Q: The target is an HPt domain-containing protein from Flavobacteriia, possibly just one domain of it. Its sequence is: MEQPNLSLIKEIAGNDEDFQNSIFSILKKEFPIERDLYMENFGAQDLEKAADDVHKLKHKISLLGLPKGFEIATKYEKELRASNTELHDNFVEILNKIHVYLNN

The starting binder is a nanobody: QLQLQESGPGLVKPSETLSLTCTVSGGSIDSDDDDNGWIRQPPGKGLEWIGHISDGGLTTYEPSLENRVTISVDTSKNQFSLKLSSVTAADTAVYYCARIDYGGLRIHRGQGTLVTVSS

The predicted pose of the binder on its target:
């Protein structure tokens, strides 16, 4: 089972610790806002907007080293645009992993 | 075989605008799940992220630079560009264009081009 990690962030930043920290800081600020927006749009049954939120969140999922999570989010985005919400719980579980990681 | 190549003047006068172009080959610039952007390395210092433009056209810039920087895309030429206004000697650096491939979990980076800000 994959866990959040910094491998892609480190590839982007190389050995530059300050650059790594600045990328991580942006994730810490933006992720909860985007997660809350997704939950709001999904709860309002605005599935097209929820899919737009998934699109933004899947890039953060990838940036935190979760390629299987990225694959799930990519499939879920397409399903939401076709009014299929079947992967919602799986997607929220990925978001919960990230939430725990960013607040640890 | 995706390749990125920087181009533009290597010498810029203080107070003028630094302008660079990145040409993408071996792939389309407007692919989903890729971000295109710019990184620089001043002499003897570490890498600095300048900013990037997302597949939806949204730009995100380093806060200390955001009042001076513009990144844009020309899809007809498969290029993206950097403009940095009001340059000083502190903007002398090797500039790299870069592309983050979120689906492949990798970054593609150009060879870099030195831009010197000098009278």
């Amino acid at each position: 089972m994959e866990q959040p990690n910094l491998s892609l962030i480190k590839e982007i930043a190389g050995n530059d610790e300050d650059f790594q920290n600045s990328i991580f800081s942006i994730l810490k600020k933006e992720f909860p806002i985007e997660r809350d927006l997704y939950m709001e749009n999904f709860g309002a049954q605005d599935l097209e907007k929820a899919a737009d939120d998934v699109h933004k969140l899947k890039h953060k999922i990838s940036l935190l080293g979760l390629p299987k999570g990225f694959e799930i989010a990519t499939k879920y985005e397409k399903e939401l645009r076709a009014s299929n919400t079947e992967l919602h719980d799986n997607f929220v579980e990925i978001l919960n992993k990230i939430h725990v990681y960013l607040n640890n | 075989q995706l390749q990125l190549q920087e181009s533009g003047p290597g010498l810029v006068k203080p107070s003028e605008t630094l302008s660079l172009t990145c040409t993408v080959s071996g792939g389309s610039i407007d692919s989903d799940d890729d971000d295109n952007g710019w990184i620089r390395q001043p002499p003897g210092k570490g890498l600095e992220w300048i900013g990037h433009i997302s597949d939806g056209g949204l730009t995100t810039y380093e806060p200390s630079l955001e009042n001076r920087v513009t990144i844009s895309v020309d899809t007809s030429k498969n290029q993206f560009s950097l403009k940095l206004s009001s340059v000083t000697a502190a903007d002398t650096a090797v500039y790299y264009c870069a592309r983050i491939d979120y689906g492949g979990l990798r970054i593609h980076r150009g060879q870099g081009t030195l831009v010197t800000v000098s009278s």

What is the site like?

A: It is mostly helical. The target offers nonpolar side chains such as Ile12, Phe19 and Phe70, alongside polar and charged ones including His55, Lys58, His59 and Ser62. Numbering is sequential along each chain and follows no antibody scheme. All structures and outcomes here are predictions, with no binding measurements behind them.

Q: Each trial edits the working design, the best so far. What is the verdict on Tyr102Val?

A: Highly detrimental, by prediction. In the binder's CDR3, Tyr102 lies against target His59, Ser62, Leu63 and Phe70, with a backbone hydrogen bond to Ser62. The variant has no reliable pose; valine may be too small to span that surface.

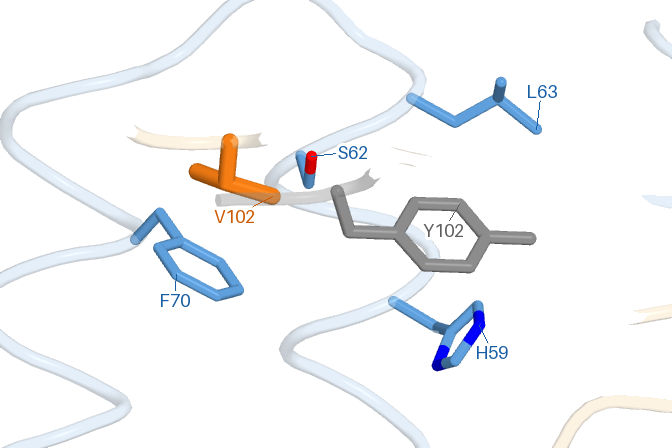
Tyr102Val, with the old side chain gray, the new one orange, and target His59, Ser62, Leu63 and Phe70 blue. Only one of the repeated predictions is pictured each time, with dashes for its possible hydrogen bonds; the text follows the consensus of the predictions, so the two can differ.

Q: Would Asp33Gly + Asp55Ile + Leu105Asn be expected to raise or lower binding?

A: It is predicted to lower it sharply. Binder Asp33 in CDR1 forms a salt bridge with target Lys58, Asp55 in CDR2 hydrogen-bonds to target His55, and Leu105 in CDR3 rests on target Gly65 and Pro67. The variant cannot be placed confidently, and no single edit can be blamed.

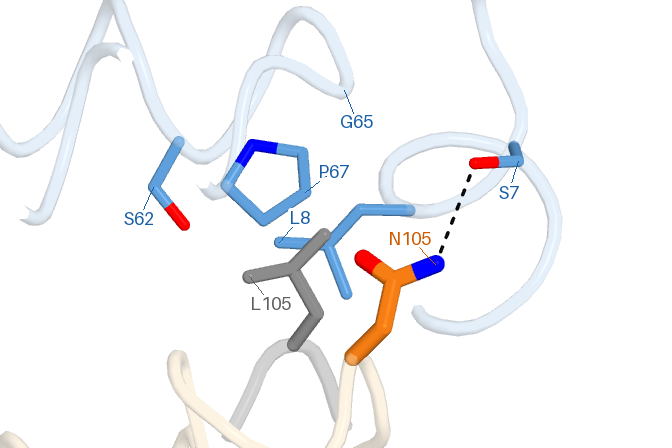
Leu105Asn near target Ser62, Gly65 and Pro67.

Q: Does Ile100Trp + Tyr102Thr + Leu105Thr cost anything?

A: Yes, much predicted binding is lost. Binder Ile100, also in CDR3, originally touches target Ile12. Enlarging it while shrinking two other contact residues may spoil the loop's fit, though there is no dependable structure to check.

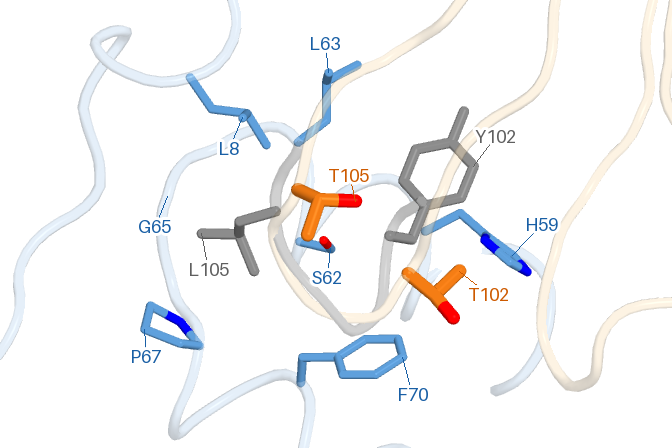
Tyr102Thr and Leu105Thr near target His59, Pro67 and Phe70.

Q: Might Asp33Ser + Tyr102Gln + Leu105Met be expected to bind more poorly?

A: Yes, far poorer binding is predicted. The binder gives up both the charge that pairs with target Lys58 and the ring beside target His59. Either could matter, but how this variant sits is uncertain.

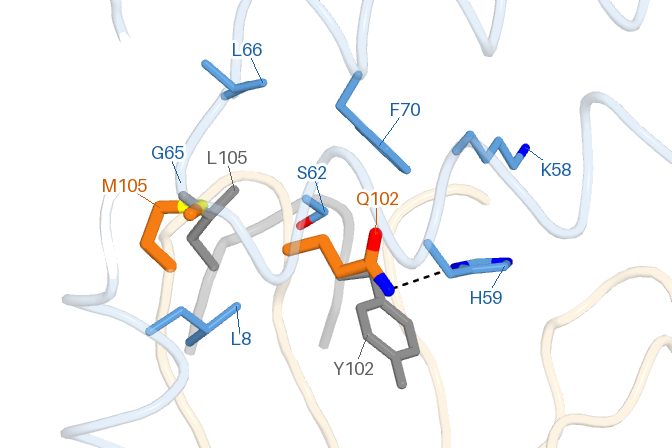
Tyr102Gln and Leu105Met near target His59, Ser62 and Gly65.

Q: Verdict on Ile107Leu?

A: Detrimental in the prediction. Ile107 in the binder's CDR3 sits against target Glu11 and Ile12. Leucine keeps both contacts and adds a backbone hydrogen bond to Glu11, so the contacts don't explain the loss.

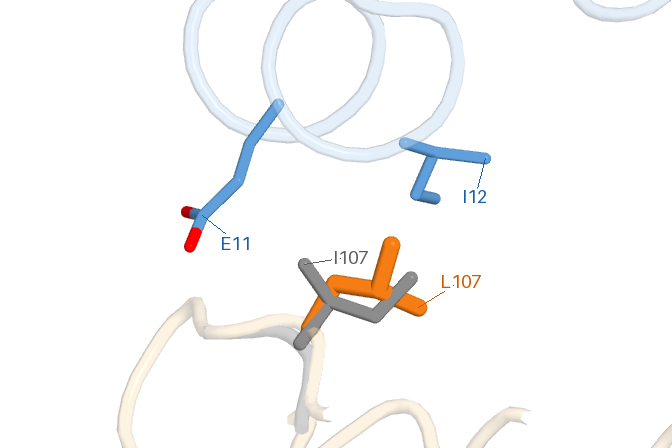
Ile107Leu beside target Glu11 and Ile12.

Q: Would Tyr102Leu be expected to raise or lower binding?

A: Lower it by a lot, in the prediction. No trustworthy pose emerges. Leucine is hydrophobic but lacks the flat ring that meets target His59 and Phe70, which suggests that nonpolar character alone is insufficient.

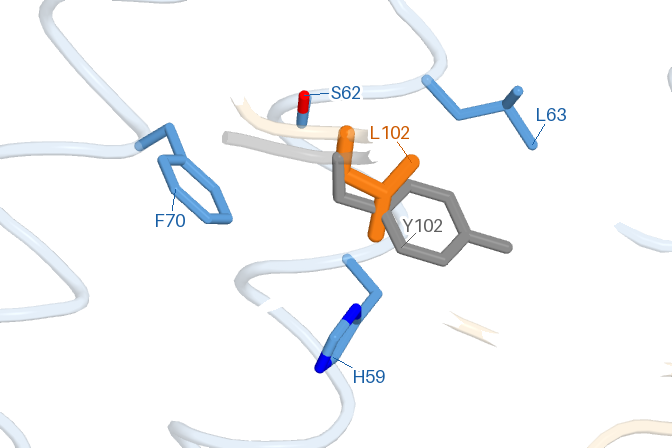
Tyr102Leu with target His59, Ser62, Leu63 and Phe70.

Q: Is there a cost to Tyr102Ser?

A: Yes, a large predicted one. Serine keeps a hydroxyl but has little surface to lay against the target, and the binder's placement becomes uncertain. As with valine and leucine, the missing ring is a plausible cause.

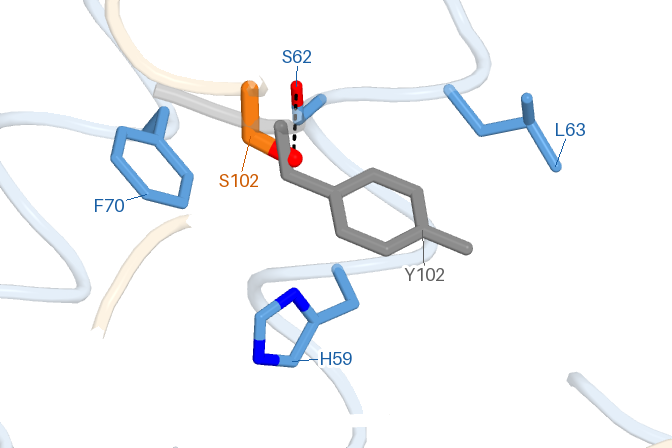
Tyr102Ser with target His59, Ser62, Leu63 and Phe70.

Q: Might Asp33Ser + Tyr102Leu + Leu105Asp be expected to bind more poorly?

A: Yes, it is predicted to bind far worse. Its contacts cannot be read reliably. A charge replacing the leucine beside target Pro67 could be unfavorable, but Tyr102Leu alone already produces a large drop.

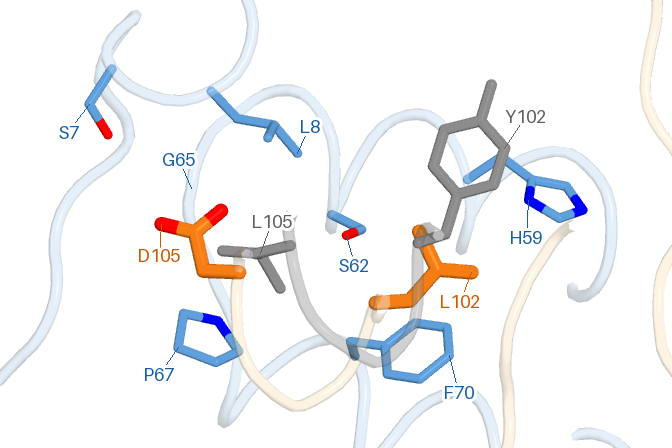
Tyr102Leu and Leu105Asp near target His59, Gly65 and Pro67.

Q: What is the verdict on Asp33Ile?

A: Detrimental, as modelled. Isoleucine still touches target Phe70 but loses the salt bridge to target Lys58 and the hydrogen bond to target His59. Binder Asp55 also loses its bond to target His55. A new contact between binder Leu105 and target Leu8 apparently cannot offset these polar losses.

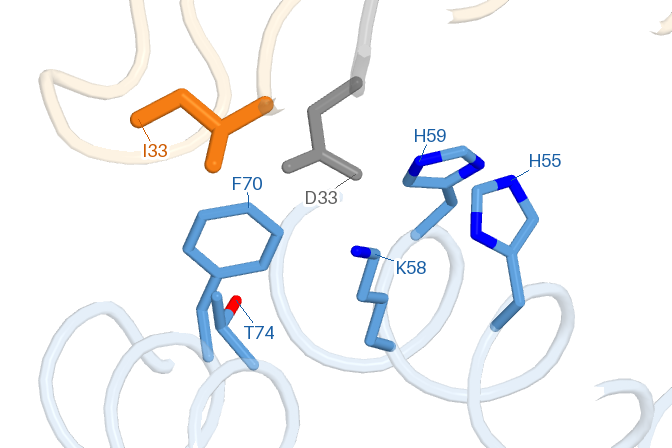
Asp33Ile among target His55, Lys58, His59 and Phe70.

Q: Is Asp55Ile expected to raise or lower binding?

A: Neither; predicted binding is about the same. The hydrogen bond to target His55 goes, and isoleucine finds no lasting partner. Bonds from binder Asp33 to target His59 and binder Arg109 to the target's Ile12 backbone also disappear, so these seem dispensable here. The starting sequence remains the working design.

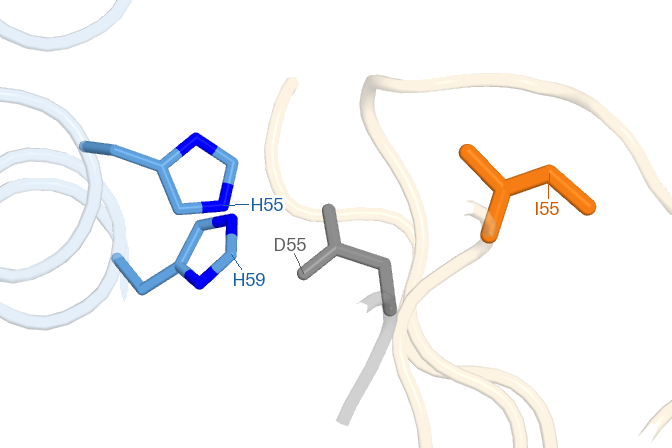
Asp55Ile near target His55 and His59.

Q: Does Leu105Arg cost anything?

A: No, it gains predicted binding and joins the working design. Leucine touches target Gly65 and Pro67, whereas arginine keeps only Pro67, so the contacts don't account for the gain. Arginine can pack with its long stem while leaving its charge in water, which may suit this spot.

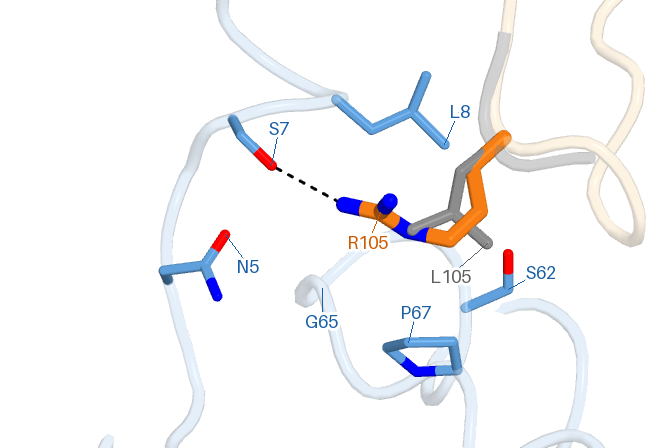
Leu105Arg near target Ser7, Leu8, Gly65 and Pro67.

Q: From there, might Asp33Asn + Tyr102Leu + Arg105Ile be expected to bind more poorly?

A: Yes, much poorer binding is predicted, with no convincing pose. The binder loses the charge facing target Lys58, the ring against target His59 and the new arginine, and their shares cannot be separated.

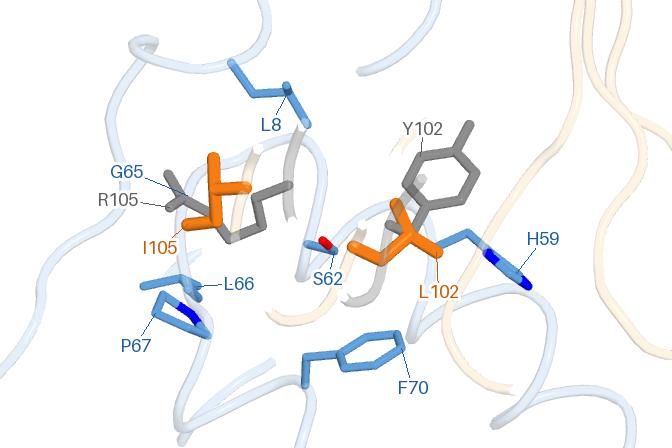
Tyr102Leu and Arg105Ile near target His59, Ser62 and Pro67.

Q: Verdict on Asp30Ser + Tyr102Leu + Ile107Phe?

A: Strongly detrimental, by prediction. Binder position 30 in CDR1 has no stable contact either way, Leu102 still meets target His59 and Ser62, and Phe107 retains target Glu11 and Ile12. Target His59 loses binder Asp33 but gains a hydrogen bond from binder Asp35. These shifts hardly explain so large a drop, though it matches the other variants lacking Tyr102.

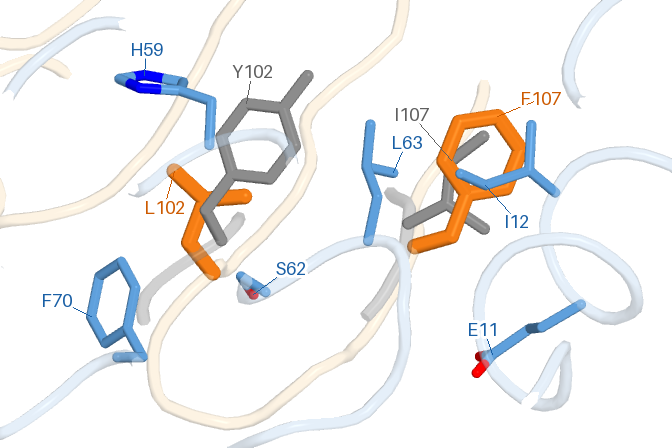
Tyr102Leu and Ile107Phe with target Glu11, Ile12, His59 and Ser62.

Q: Is Arg105Thr predicted to raise or lower binding?

A: Neither; it is expected to change little. Threonine trades target Pro67 for Leu8. In the binder's framework, Leu47 picks up target Ala13 and Arg109 bonds to the backbone of target Glu11. A positive charge at 105 therefore seems unnecessary, though the working design keeps arginine.

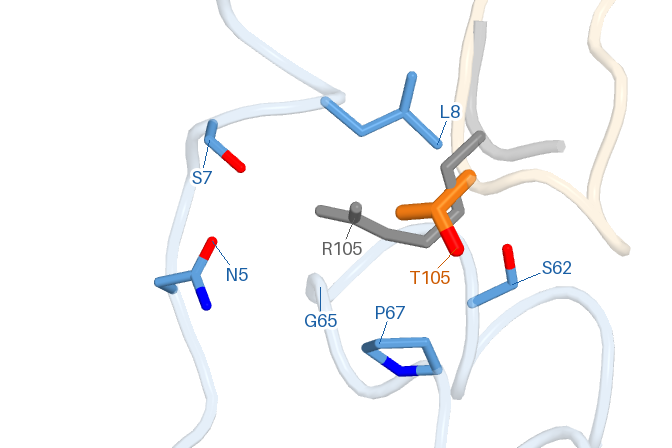
Arg105Thr near target Leu8, Gly65 and Pro67.

Q: Does Gly103Leu carry a cost?

A: Yes, predicted binding falls. This CDR3 glycine only grazes target Phe70, while leucine settles against it. The added contact doesn't explain the loss, and the edit is left out.

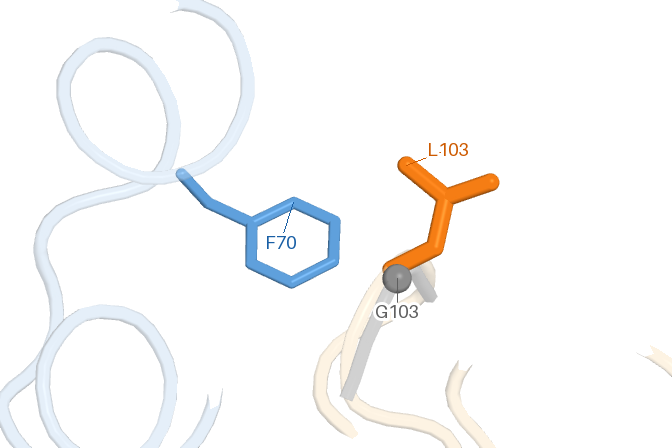
Gly103Leu beside target Phe70.

Q: Might Gly56Tyr be expected to bind more poorly?

A: No, it is predicted to bind better, and it enters the working design. Gly56 in the binder's CDR2 has no persistent contact, whereas tyrosine lies against target His55 and Lys56. Its broad ring probably covers helix surface that glycine cannot reach.

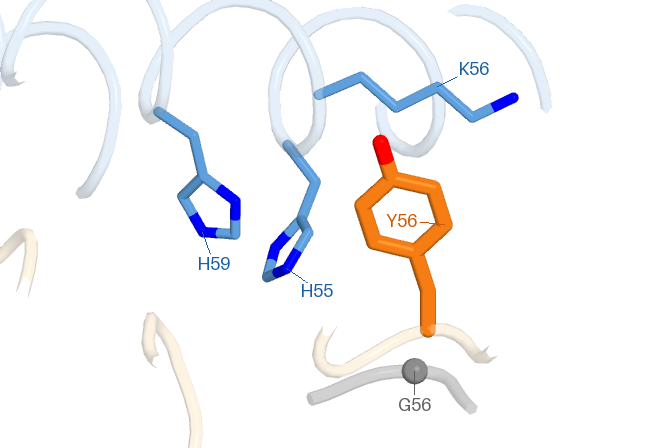
Gly56Tyr with target His55, Lys56 and His59.

Q: Verdict on Ser54Asp?

A: Neutral in the prediction, so the working design stands. Neither residue at this CDR2 position holds a target contact. Nearby, binder Tyr56 gains hydrogen bonds to target His55 and Glu77 but leaves target Lys56, perhaps a roughly even exchange.

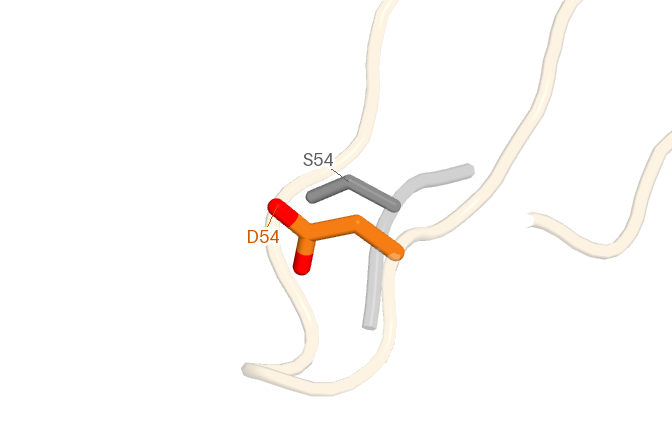
Ser54Asp, with no target residue close enough to draw.

Q: Would Asp35Trp be expected to raise or lower binding?

A: Lower it greatly, as modelled. Asp35 in the binder's CDR1 just brushes target His59, and the variant has no credible pose. There may be too little room for tryptophan, or the aspartate may help shape the loop.

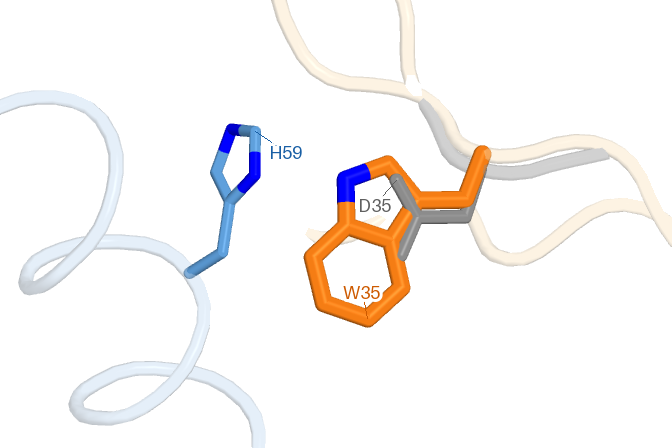
Asp35Trp near target His59, with the variant laid onto the earlier design's pose.

Q: Does Ser54Asp + Gly103Leu + Ile107Phe cost anything?

A: No, predicted binding improves, and all three edits are kept. Binder Asp54 still has no steady partner, Leu103 rests on target Phe70, and Phe107 keeps target Glu11 and Ile12 while adding a backbone hydrogen bond to Glu11. Binder Tyr56 exchanges target Lys56 for hydrogen bonds to target Glu77 and Arg81, and binder Arg105 reaches target Leu8.

No one edit earns the credit. Ser54Asp alone is neutral, Gly103Leu alone is unfavorable before Tyr56 is present, and Ile107Phe is never tried by itself.

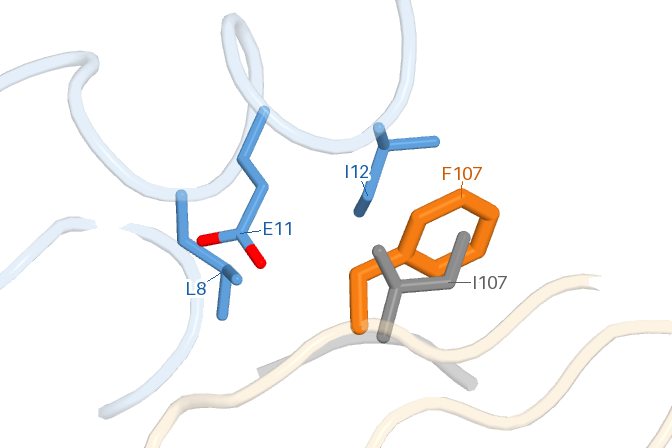
Ile107Phe with target Leu8, Glu11 and Ile12.

Q: Which design is best overall?

A: The one carrying Ser54Asp + Gly56Tyr + Gly103Leu + Leu105Arg + Ile107Phe. It is predicted to bind far better than the start, with a confidently modelled interface. Its sequence is: QLQLQESGPGLVKPSETLSLTCTVSGGSIDSDDDDNGWIRQPPGKGLEWIGHIDDYGLTTYEPSLENRVTISVDTSKNQFSLKLSSVTAADTAVYYCARIDYLGRRFHRGQGTLVTVSS

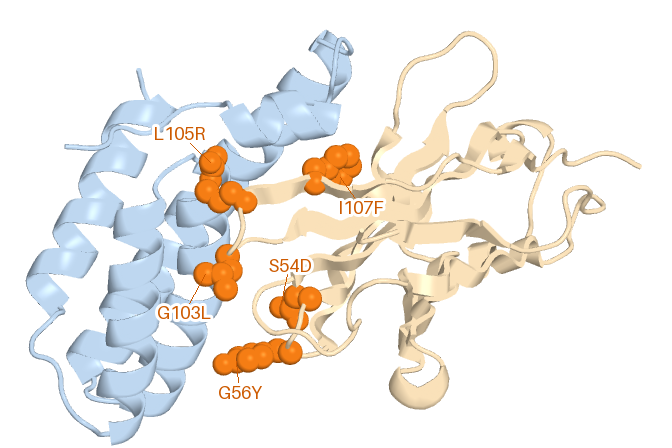
The final complex, with the target pale blue, the binder pale orange and side chains that differ from the start as orange spheres.

Q: What does this target want from a binder?

A: The predictions favor keeping binder Tyr102 against target His59 and Ser62, and the acidic Asp33 paired with target Lys58. They favor tyrosine at binder 56, offering a ring to target His55 and a hydroxyl for polar partners. At binder 105, arginine is preferred to leucine, with threonine about as good; in the final complex the arginine hydrogen-bonds to target Ser7 and the Ser62 backbone.

Binder Ile100 covers target Ile12, and framework Ile39, Leu47 and Trp49 gather around target Phe19, although no trial isolates these nonpolar contacts. Binder Asp54, Leu103 and Phe107 are favored as a set, and position 55 tolerates isoleucine. The predictions argue against smaller, nonaromatic residues at binder 102, isoleucine at 33, tryptophan at 35 and leucine at 107, and against assuming that an extra contact means tighter predicted binding.